# A minibinder at the surface of shikimate kinase

A methionine sits in a glycine-rich loop of the target, shikimate kinase from Hydrogenothermaceae. An 89-residue minibinder lays its first helix across this residue, while its second helix meets a charged rim nearby.

Target sequence: MRNIYLVGFMGSGKSTVGKLLAEKLGFRFVDIDQEIEKEEGKKIKDIFREKGESYFRDLEKRMIERFLGSKNLVVSTGGGLGADSENMRKMKENGTVIWLDTPLETVFERCKGDDERPLLKKNRKEIKELFEKRKKIYAQADIRISTEGKSPYQIVNEILGRIR

Starting binder: GGGDDEDDEKEKILLQGYKEFASEHKFAVMSYKYKFEQIKAALKNDPDMSGEEREKNKKRLIELEKDIKKYTKVYKDLEKDVKELEARQ

Backbone model:
């Protein structure tokens, strides 16, 4: 069975949904960032600091190519990897890419305190701008699943109904 | 009280959210810097690049540089916010 790749912005539930989906399909769950850290024995920030951005991107590229050659995986894409046009194209050629679409306002609601703190508001325009840039890439996914108002179990059942 | 426990949990959620926004923008900046260097190298070293592709890539470098500056300011502001929230503990 072809791999399933989950893309989406922070707070979309990629890890939780991904683990449950993999259990339901009898697939292995993989988080690319965690796999890189596991292989290198270091946190990604330390890899950047010690070996630079080019080295990390080569690791990402090799890790993606490894999973593209594999089967029966549910892959959670972290950071900017799932929001890259080249990576999106490669994943779509080798499997099914599913966008877990969570509205930014839902993410903002999770970050509110008891008062209207100005700190997050200071950068809201730029945060929204980055979200919209990433959304344009995610929208190229094969399947869009809205997460709003749904449990992880409901999201997984919807995915299972959309996959043949 | 229930208020103290709820306030502590709300502060953890708030702090975590700010950390996640900061991380997302920092990672975006890192990704954009990587793309910037790849395009810059291609412009210097690819003899087969057409004139049309060359101009497109020059425009992409300009846009990447602007986004790197913009989002670097964002994540640094958010990291400062995180420090301020942590200091209140």
């Amino acid at each position: 069975m072809r791999n399933i790749y989950l893309v989406g912005f922070m707070g979309s539930g990629k890890s939780t949904v991904g683990k449950l989906l993999a259990e339901k399909l009898g697939f292995r769950f993989v988080d690319i960032d965690q796999e890189i850290e596991k292989e290198e024995g270091k946190k990604i920030k330390d890899i950047f600091r010690e070996k630079g951005e080019s080295y990390f991107r080569d690791l990402e590229k090799r890790m993606i190519e490894r999973f593209l050659g594999s089967k029966n995986l549910v892959v959670s894409t972290g950071g900017g990897l799932g929001a890259d046009s080249e990576n999106m194209r490669k994943m779509k050629e080798n499997g099914t890419v599913i966008w877990l679409d969570t509205p930014l306002e839902t993410v903002f609601e999770r970050c509110k305190g008891d008062d209207e703190r100005p700190l997050l508001k200071k950068n809201r325009k730029e945060i929204k701008e980055l979200f919209e840039k990433r959304k344009k890439i995610y929208a190229q996914a094969d399947i869009r699943i809205s997460t709003e108002g749904k449990s992880p179990y409901q999201i997984v059942n919807e995915i299972l109904g959309r996959i043949r | 009280g229930g208020g103290d426990d709820e306030d502590d949990e709300k502060e953890k959620i708030l702090l975590q959210g700010y950390k996640e926004f900061a991380s997302e923008h920092k990672f975006a900046v890192m990704s954009y810097k990587y793309k910037f260097e790849q395009i810059k190298a291609a412009l210097k070293n690819d003899p087969d690049m057409s004139g049309e592709e060359r101009e497109k890539n020059k425009k992409r470098l300009i846009e990447l540089e602007k986004d790197i500056k913009k989002y670097t300011k964002v994540y640094k502001d958010l990291e400062k916010d995180v420090k301020e929230l942590e200091a209140r503990q």

Structures and outcomes alike are computed predictions, not assay measurements. Each step makes mutations in the binder, beginning from the best design so far, and is judged against that design.

## The rim and the far end of the first helix

Step 1. Where does the A28V, D77T, D81L variant land relative to the starting design?

Result: Far below it, with no reliable placement predicted. Originally, binder A28 rests on target L130, binder D81 on target L119, and binder D77 grazes target N123. Valine may crowd the space alanine fills, but the three effects cannot be separated.

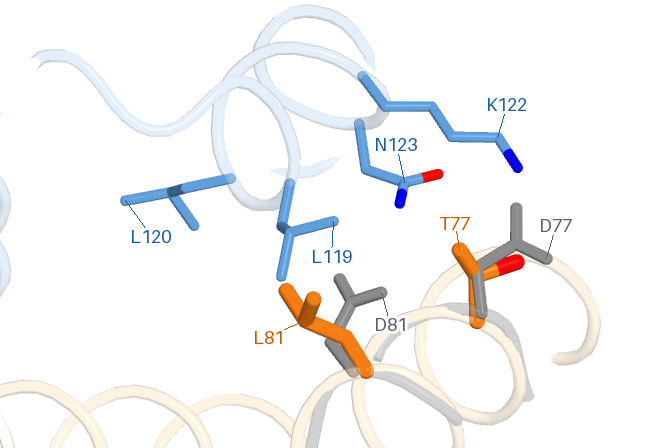
D77T and D81L are laid onto the earlier pose near target L119 and N123, with old side chains gray, new ones orange and target residues blue. Throughout, dashed lines are the polar contacts of just the one model drawn; a bond that most other predictions lack is treated as absent in the text.

Step 2. Could M30R and Y34F cost the binder some of its grip?

Result: Yes, the predicted grip loosens sharply, and no arrangement is trustworthy. Binder M30 had lain against target F48, and binder Y34 against target S54 and R57. A charged arginine may be a poor substitute in that nonpolar contact, though the lost tyrosine hydroxyl could also matter. The starting design stays.

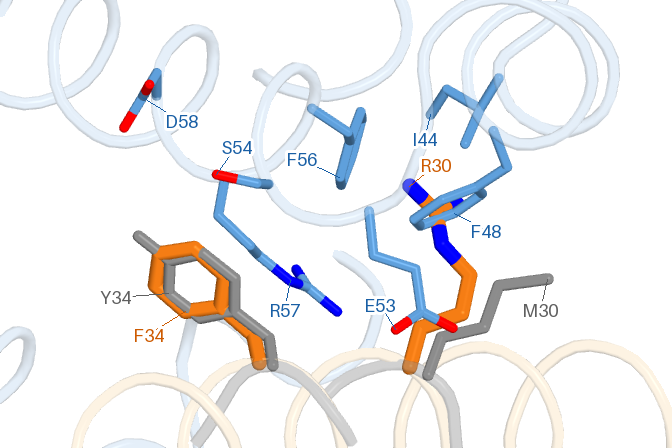
Y34F and M30R are laid onto the earlier pose beside target F48, S54 and R57.

## Along the first helix

Step 3. Is the Y18L, K26F variant at least as good as the best design so far?

Result: Yes, it is predicted to surpass it by a wide margin. Binder L18 touches target L120, as the tyrosine did. Binder K26 had no lasting partner, whereas F26 settles against target K45 and F48. Replacing a positive charge near a lysine with a ring that can pack plausibly helps, although neither mutation is tested alone. Binder E24 also gains a hydrogen bond to the backbone of target M10. Both mutations carry forward.

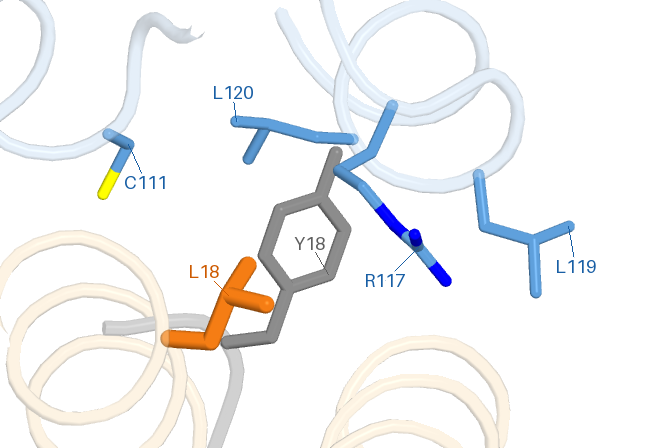
Y18L is shown with target C111, R117, L119 and L120.

Step 4. Is the F21I, E24L, K33G variant likely to gain or lose affinity?

Result: It is predicted to lose affinity. Binder F21 had filled a hydrophobic pocket of target L104, V107, F108, C111, L120 and I127; isoleucine reaches only I127. Binder L24 finds new packing but gives up the salt bridge to target R134 and the backbone bond to target M10. Binder G33 loses a salt bridge to target E53. Any of these losses could contribute, and the variant is dropped.

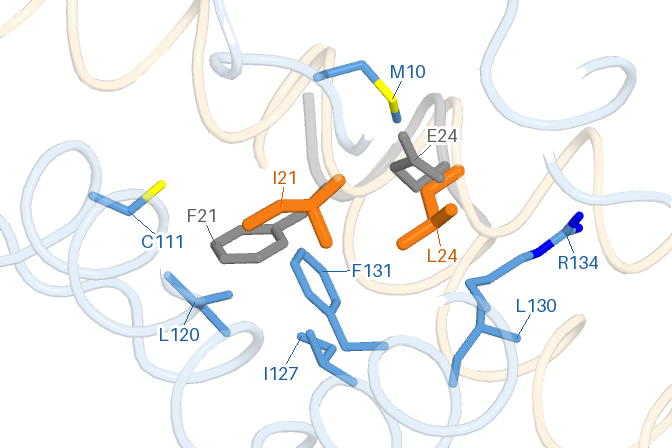
F21I and E24L are shown with target M10, I127 and R134.

Step 5. Where does the E24D, F26E, M30E variant land relative to the best design so far?

Result: Far below it, without a credible modelled complex. Binder F26 and M30 had both covered target F48, and glutamates probably suit that ring poorly, especially with target E53 nearby. The shorter binder D24 may also struggle to reach target M10 and R134.

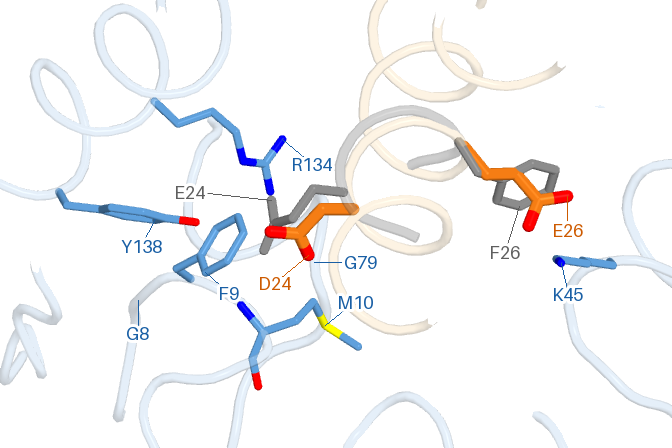
E24D and F26E are laid onto the earlier pose near target M10, K45 and R134.

Step 6. Could M30E and Y34F weaken the binder's hold?

Result: Yes, the predicted hold weakens greatly, and the binder's position becomes uncertain. Binder M30 had contacted target F48 and E53, and binder Y34 target S54 and R57. Every variant with a charge at binder position 30 fares badly, suggesting a need for a nonpolar side chain, though other mutations always accompany it. The step 3 design stays.

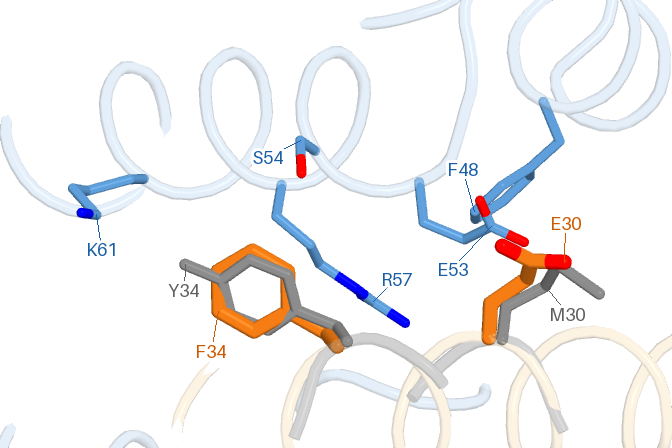
Y34F and M30E are laid onto the earlier pose beside target F48, E53 and R57.

Step 7. Does the L18Y, E20D, F27Y variant clear the bar set by the best design so far?

Result: Yes, and the prediction puts it far ahead. Binder Y18 reaches target C111, R117 and L120, with a hydrogen bond to the R117 backbone. Binder D20 gives up a salt bridge to target R110 and nestles against target M10 and G11. Binder Y27 adds a hydrogen bond to target D33, while the unchanged binder E24 gains one to target Y138. A closer fit along the loops may explain the gain. All three mutations carry forward.

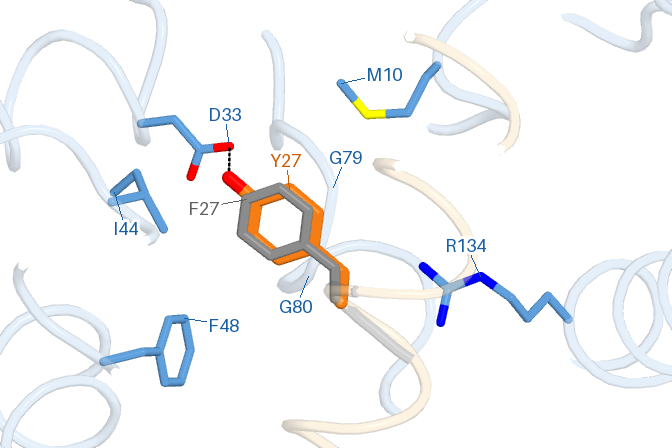
F27Y is shown with target D33, I44, G79 and G80.

## The flanks and the hydrophobic pocket

Step 8. Is affinity likely to rise or fall with Y32P and D81L?

Result: It is expected to fall steeply. Binder P32 loses the tyrosine's contact with target L130, and proline, lacking a backbone NH, probably strains the helix. Binder L81 touches target R117, L119 and L120 but forfeits the salt bridge to R117. Neither mutation is kept.

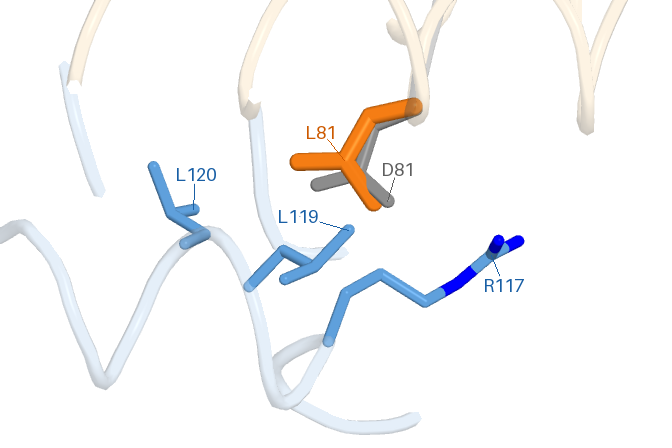
D81L is shown with target R117, L119 and L120.

Step 9. Where does the L14R, D20N, F21L variant rank against the best design so far?

Result: Below it, in a different predicted pose. Binder residue 14 moves from target C111 to the backbone of target R49, and binder residue 20 leaves target M10 and G11. Binder residue 21 abandons the pocket for target K45 and F48. With the whole binder displaced, the contacts cannot single out a cause.

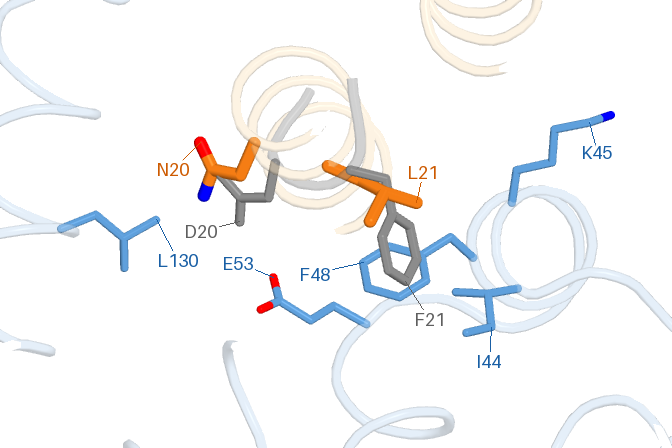
F21L and D20N appear near target K45, F48 and E53, with the old binder laid onto the new pose.

Step 10. Could Y18E and D20P cost the binder some grip?

Result: Yes, the modelled grip loosens severely, leaving no dependable pose. Glutamate is unlikely to replace the broad packing of binder Y18 on target C111, R117 and L120. Proline may distort the helix where binder D20 met target M10 and G11. The step 7 design stays.

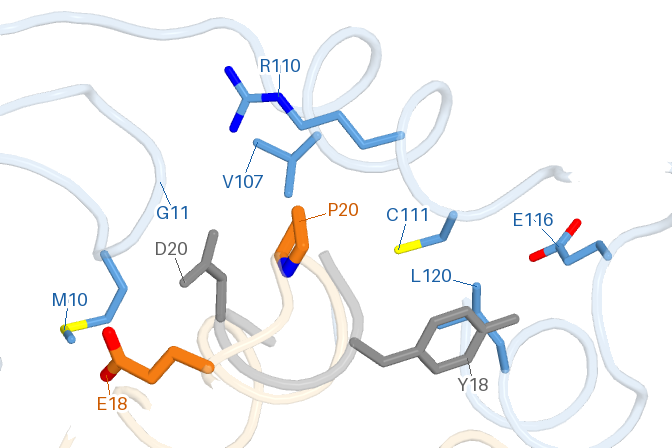
Y18E and D20P are laid onto the earlier pose near target M10, G11, C111 and L120.

Step 11. Does the F21L, E37K variant at least match the best design so far?

Result: Yes, it is predicted to surpass it. Binder L21 keeps target V107, F108 and C111, releases L104, L120 and I127, and picks up F131. Binder residue 37 has no consistent target contact before or after. Leucine may fit the pocket more comfortably, or the charge reversal may help indirectly. Evidently F21L need not cause the displacement seen in step 9. Both mutations carry forward.

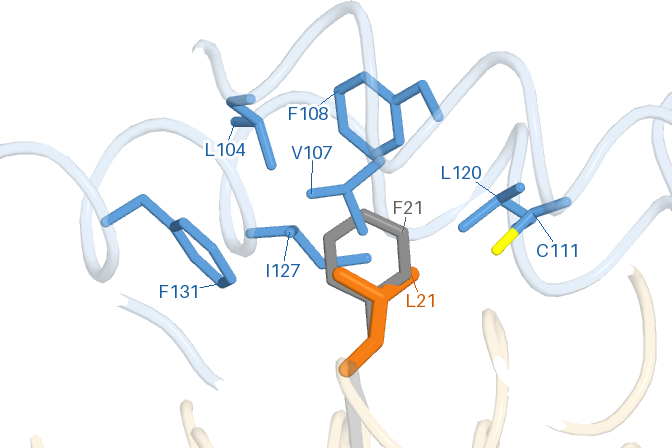
F21L is shown among target V107, F108, C111 and F131.

## The aromatic contacts and the charged rim

Step 12. Is the D20N, F26I, Y27D variant likely to gain or lose affinity?

Result: A large loss is predicted, with no convincing placement. Binder F26 had leaned on target K45 and F48, and binder Y27 on target I44, G79 and G80. Both rings disappear, and target D33 may repel the new aspartate. Binder residue 20 also loses its charge beside target M10 and G11, so the cause may be shared.

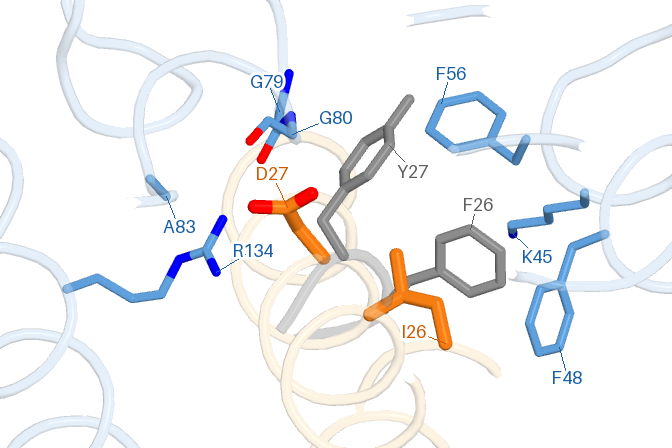
Y27D and F26I are laid onto the earlier pose near target K45, F48, G79 and G80.

Step 13. Where does the Y27F, K33N variant land relative to the best design so far?

Result: On par in the prediction. Binder F27 retains target I44 and G79 but loses target G80 and the hydrogen bond to target D33. Binder N33 merely brushes target E53, where the lysine had no stable contact. The ring at binder position 27 thus seems more important than its hydroxyl. Neither mutation is adopted.

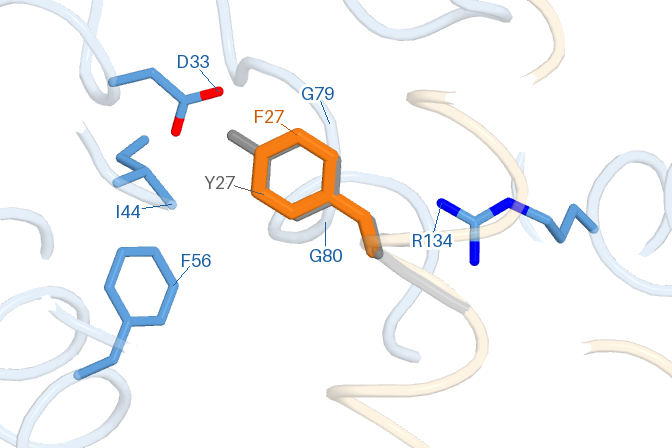
Y27F is shown with target D33, I44, G79 and G80.

Step 14. Could D81V and E84Q loosen the binder's grip?

Result: No, the predicted grip stays about as before. Binder D81 and E84 both surrender salt bridges to target R117. Valine instead meets target E116 and L119, while glutamine finds no regular partner. These bridges may be worth little, or the new packing may offset their loss. The step 11 design stays.

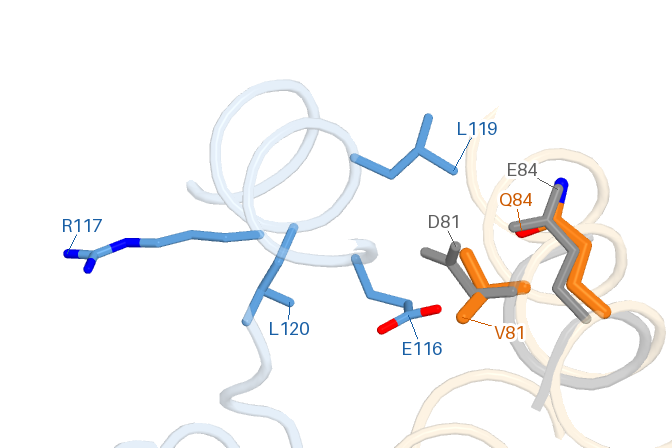
D81V and E84Q are shown with target E116, R117 and L119.

## Around the methionine loop and its neighbors

Step 15. Does the I13W, L21F, K35E variant measure up to the best design so far?

Result: No, it falls far short, and the predicted pose changes. Binder W13 loses the isoleucine's contact with target R110, binder F21 leaves the pocket for target F48, and binder residue 35 shifts from near target D84 to near P152. Phenylalanine occupies the pocket in earlier designs, so the bulky tryptophan or the charge reversal seems more suspect.

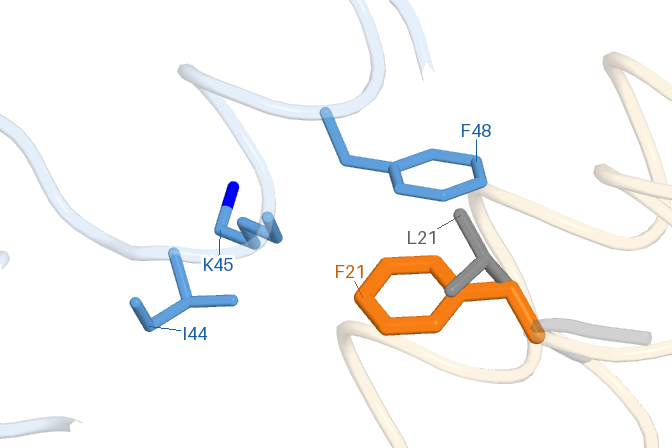
L21F appears near target I44, K45 and F48, with the old binder laid onto the new pose.

Step 16. Are D20E and Y34F likely to raise or lower affinity?

Result: They are expected to lower it. Binder E20 keeps target M10 but loses G11, and binder F34 keeps target E53 and R57 but loses S54. Binder L21 and E24 also slip away from target F131. The longer acid may unsettle the loop fit, or the hydroxyl may matter; this pair cannot distinguish the two.

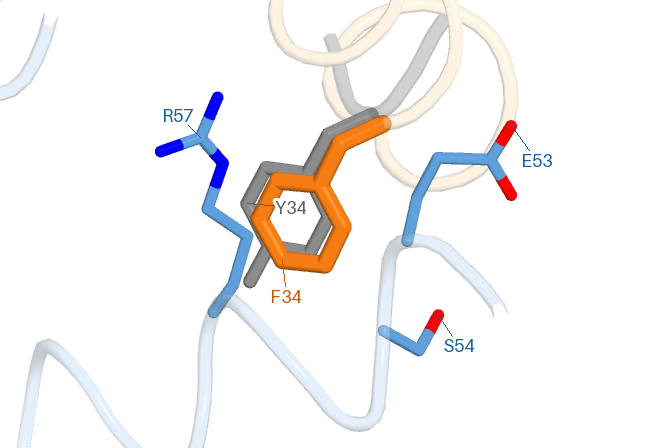
Y34F is shown with target E53, S54 and R57.

Step 17. Where does the I13V, E24R, D77L variant stand against the best design so far?

Result: Far below it, with no reliable complex predicted. Binder E24 had bonded to target R134, Y138 and the M10 backbone, and arginine there would probably repel R134. Binder L77 cannot reproduce the aspartate's bonds to target K122 and N123, and binder V13 offers target R110 less surface.

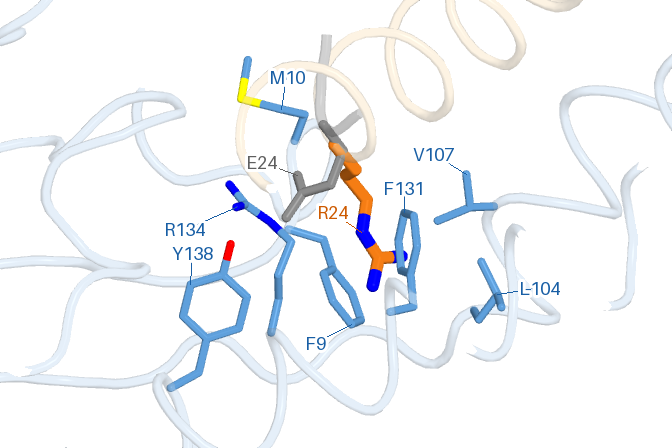
E24R is laid onto the earlier pose near target M10, R134 and Y138.

Step 18. Could G17T and K35F cost the binder some of its hold?

Result: Yes, the computed hold is far weaker, in an altered pose. Binder G17 had skimmed target V107, R110 and C111, whereas threonine ends up at target F48 and E53. Binder residue 35 leaves target D84 and only grazes target G11, T102 and T147. The original fit may lack room for threonine, though that mutation is not isolated.

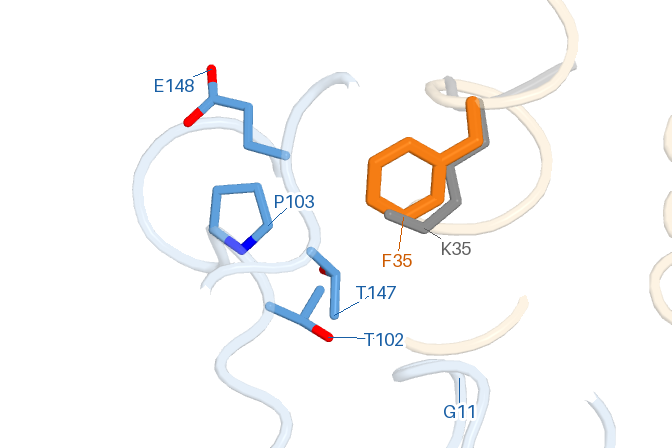
K35F appears near target G11, T102 and T147, with the old binder laid onto the new pose.

## The whole interface

The best design overall comes from step 11. It carries E20D, F21L, K26F, F27Y and E37K, with binder position 18 back at tyrosine. It is predicted to be far better than the start, and its interface is modelled with confidence.

Final binder: GGGDDEDDEKEKILLQGYKDLASEHFYAVMSYKYKFKQIKAALKNDPDMSGEEREKNKKRLIELEKDIKKYTKVYKDLEKDVKELEARQ

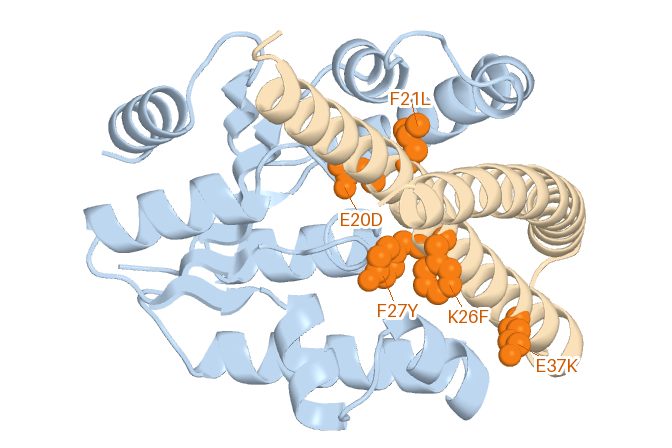
The final complex shows the target in pale blue and the binder in pale orange, with side chains that differ from the start as orange spheres.

## What this target wants from a binder

The predictions favor an interface carried by the first helix, although each preference is inferred from grouped mutations. At its center, binder E24 supplies a carboxylate to target R134, Y138 and the M10 backbone, and the short binder D20 lies against the same loop.

On one side, the pocket around target V107 and F108 takes leucine or phenylalanine at binder position 21, with binder Y18 covering target L120. On the other, the predictions favor aromatic rings at binder positions 26 and 27, an uncharged methionine at 30 and tyrosine at 34, together covering target I44, F48 and R57. The second helix adds polar contacts, of which the salt bridges from binder positions 81 and 84 appear replaceable.

The predictions disfavor prolines in the first helix, charges at binder positions 18, 26, 27 or 30, and replacing binder E24. Added bulk at binder positions 13 or 17 also looks risky, since each accompanies a displaced pose and much weaker predicted binding.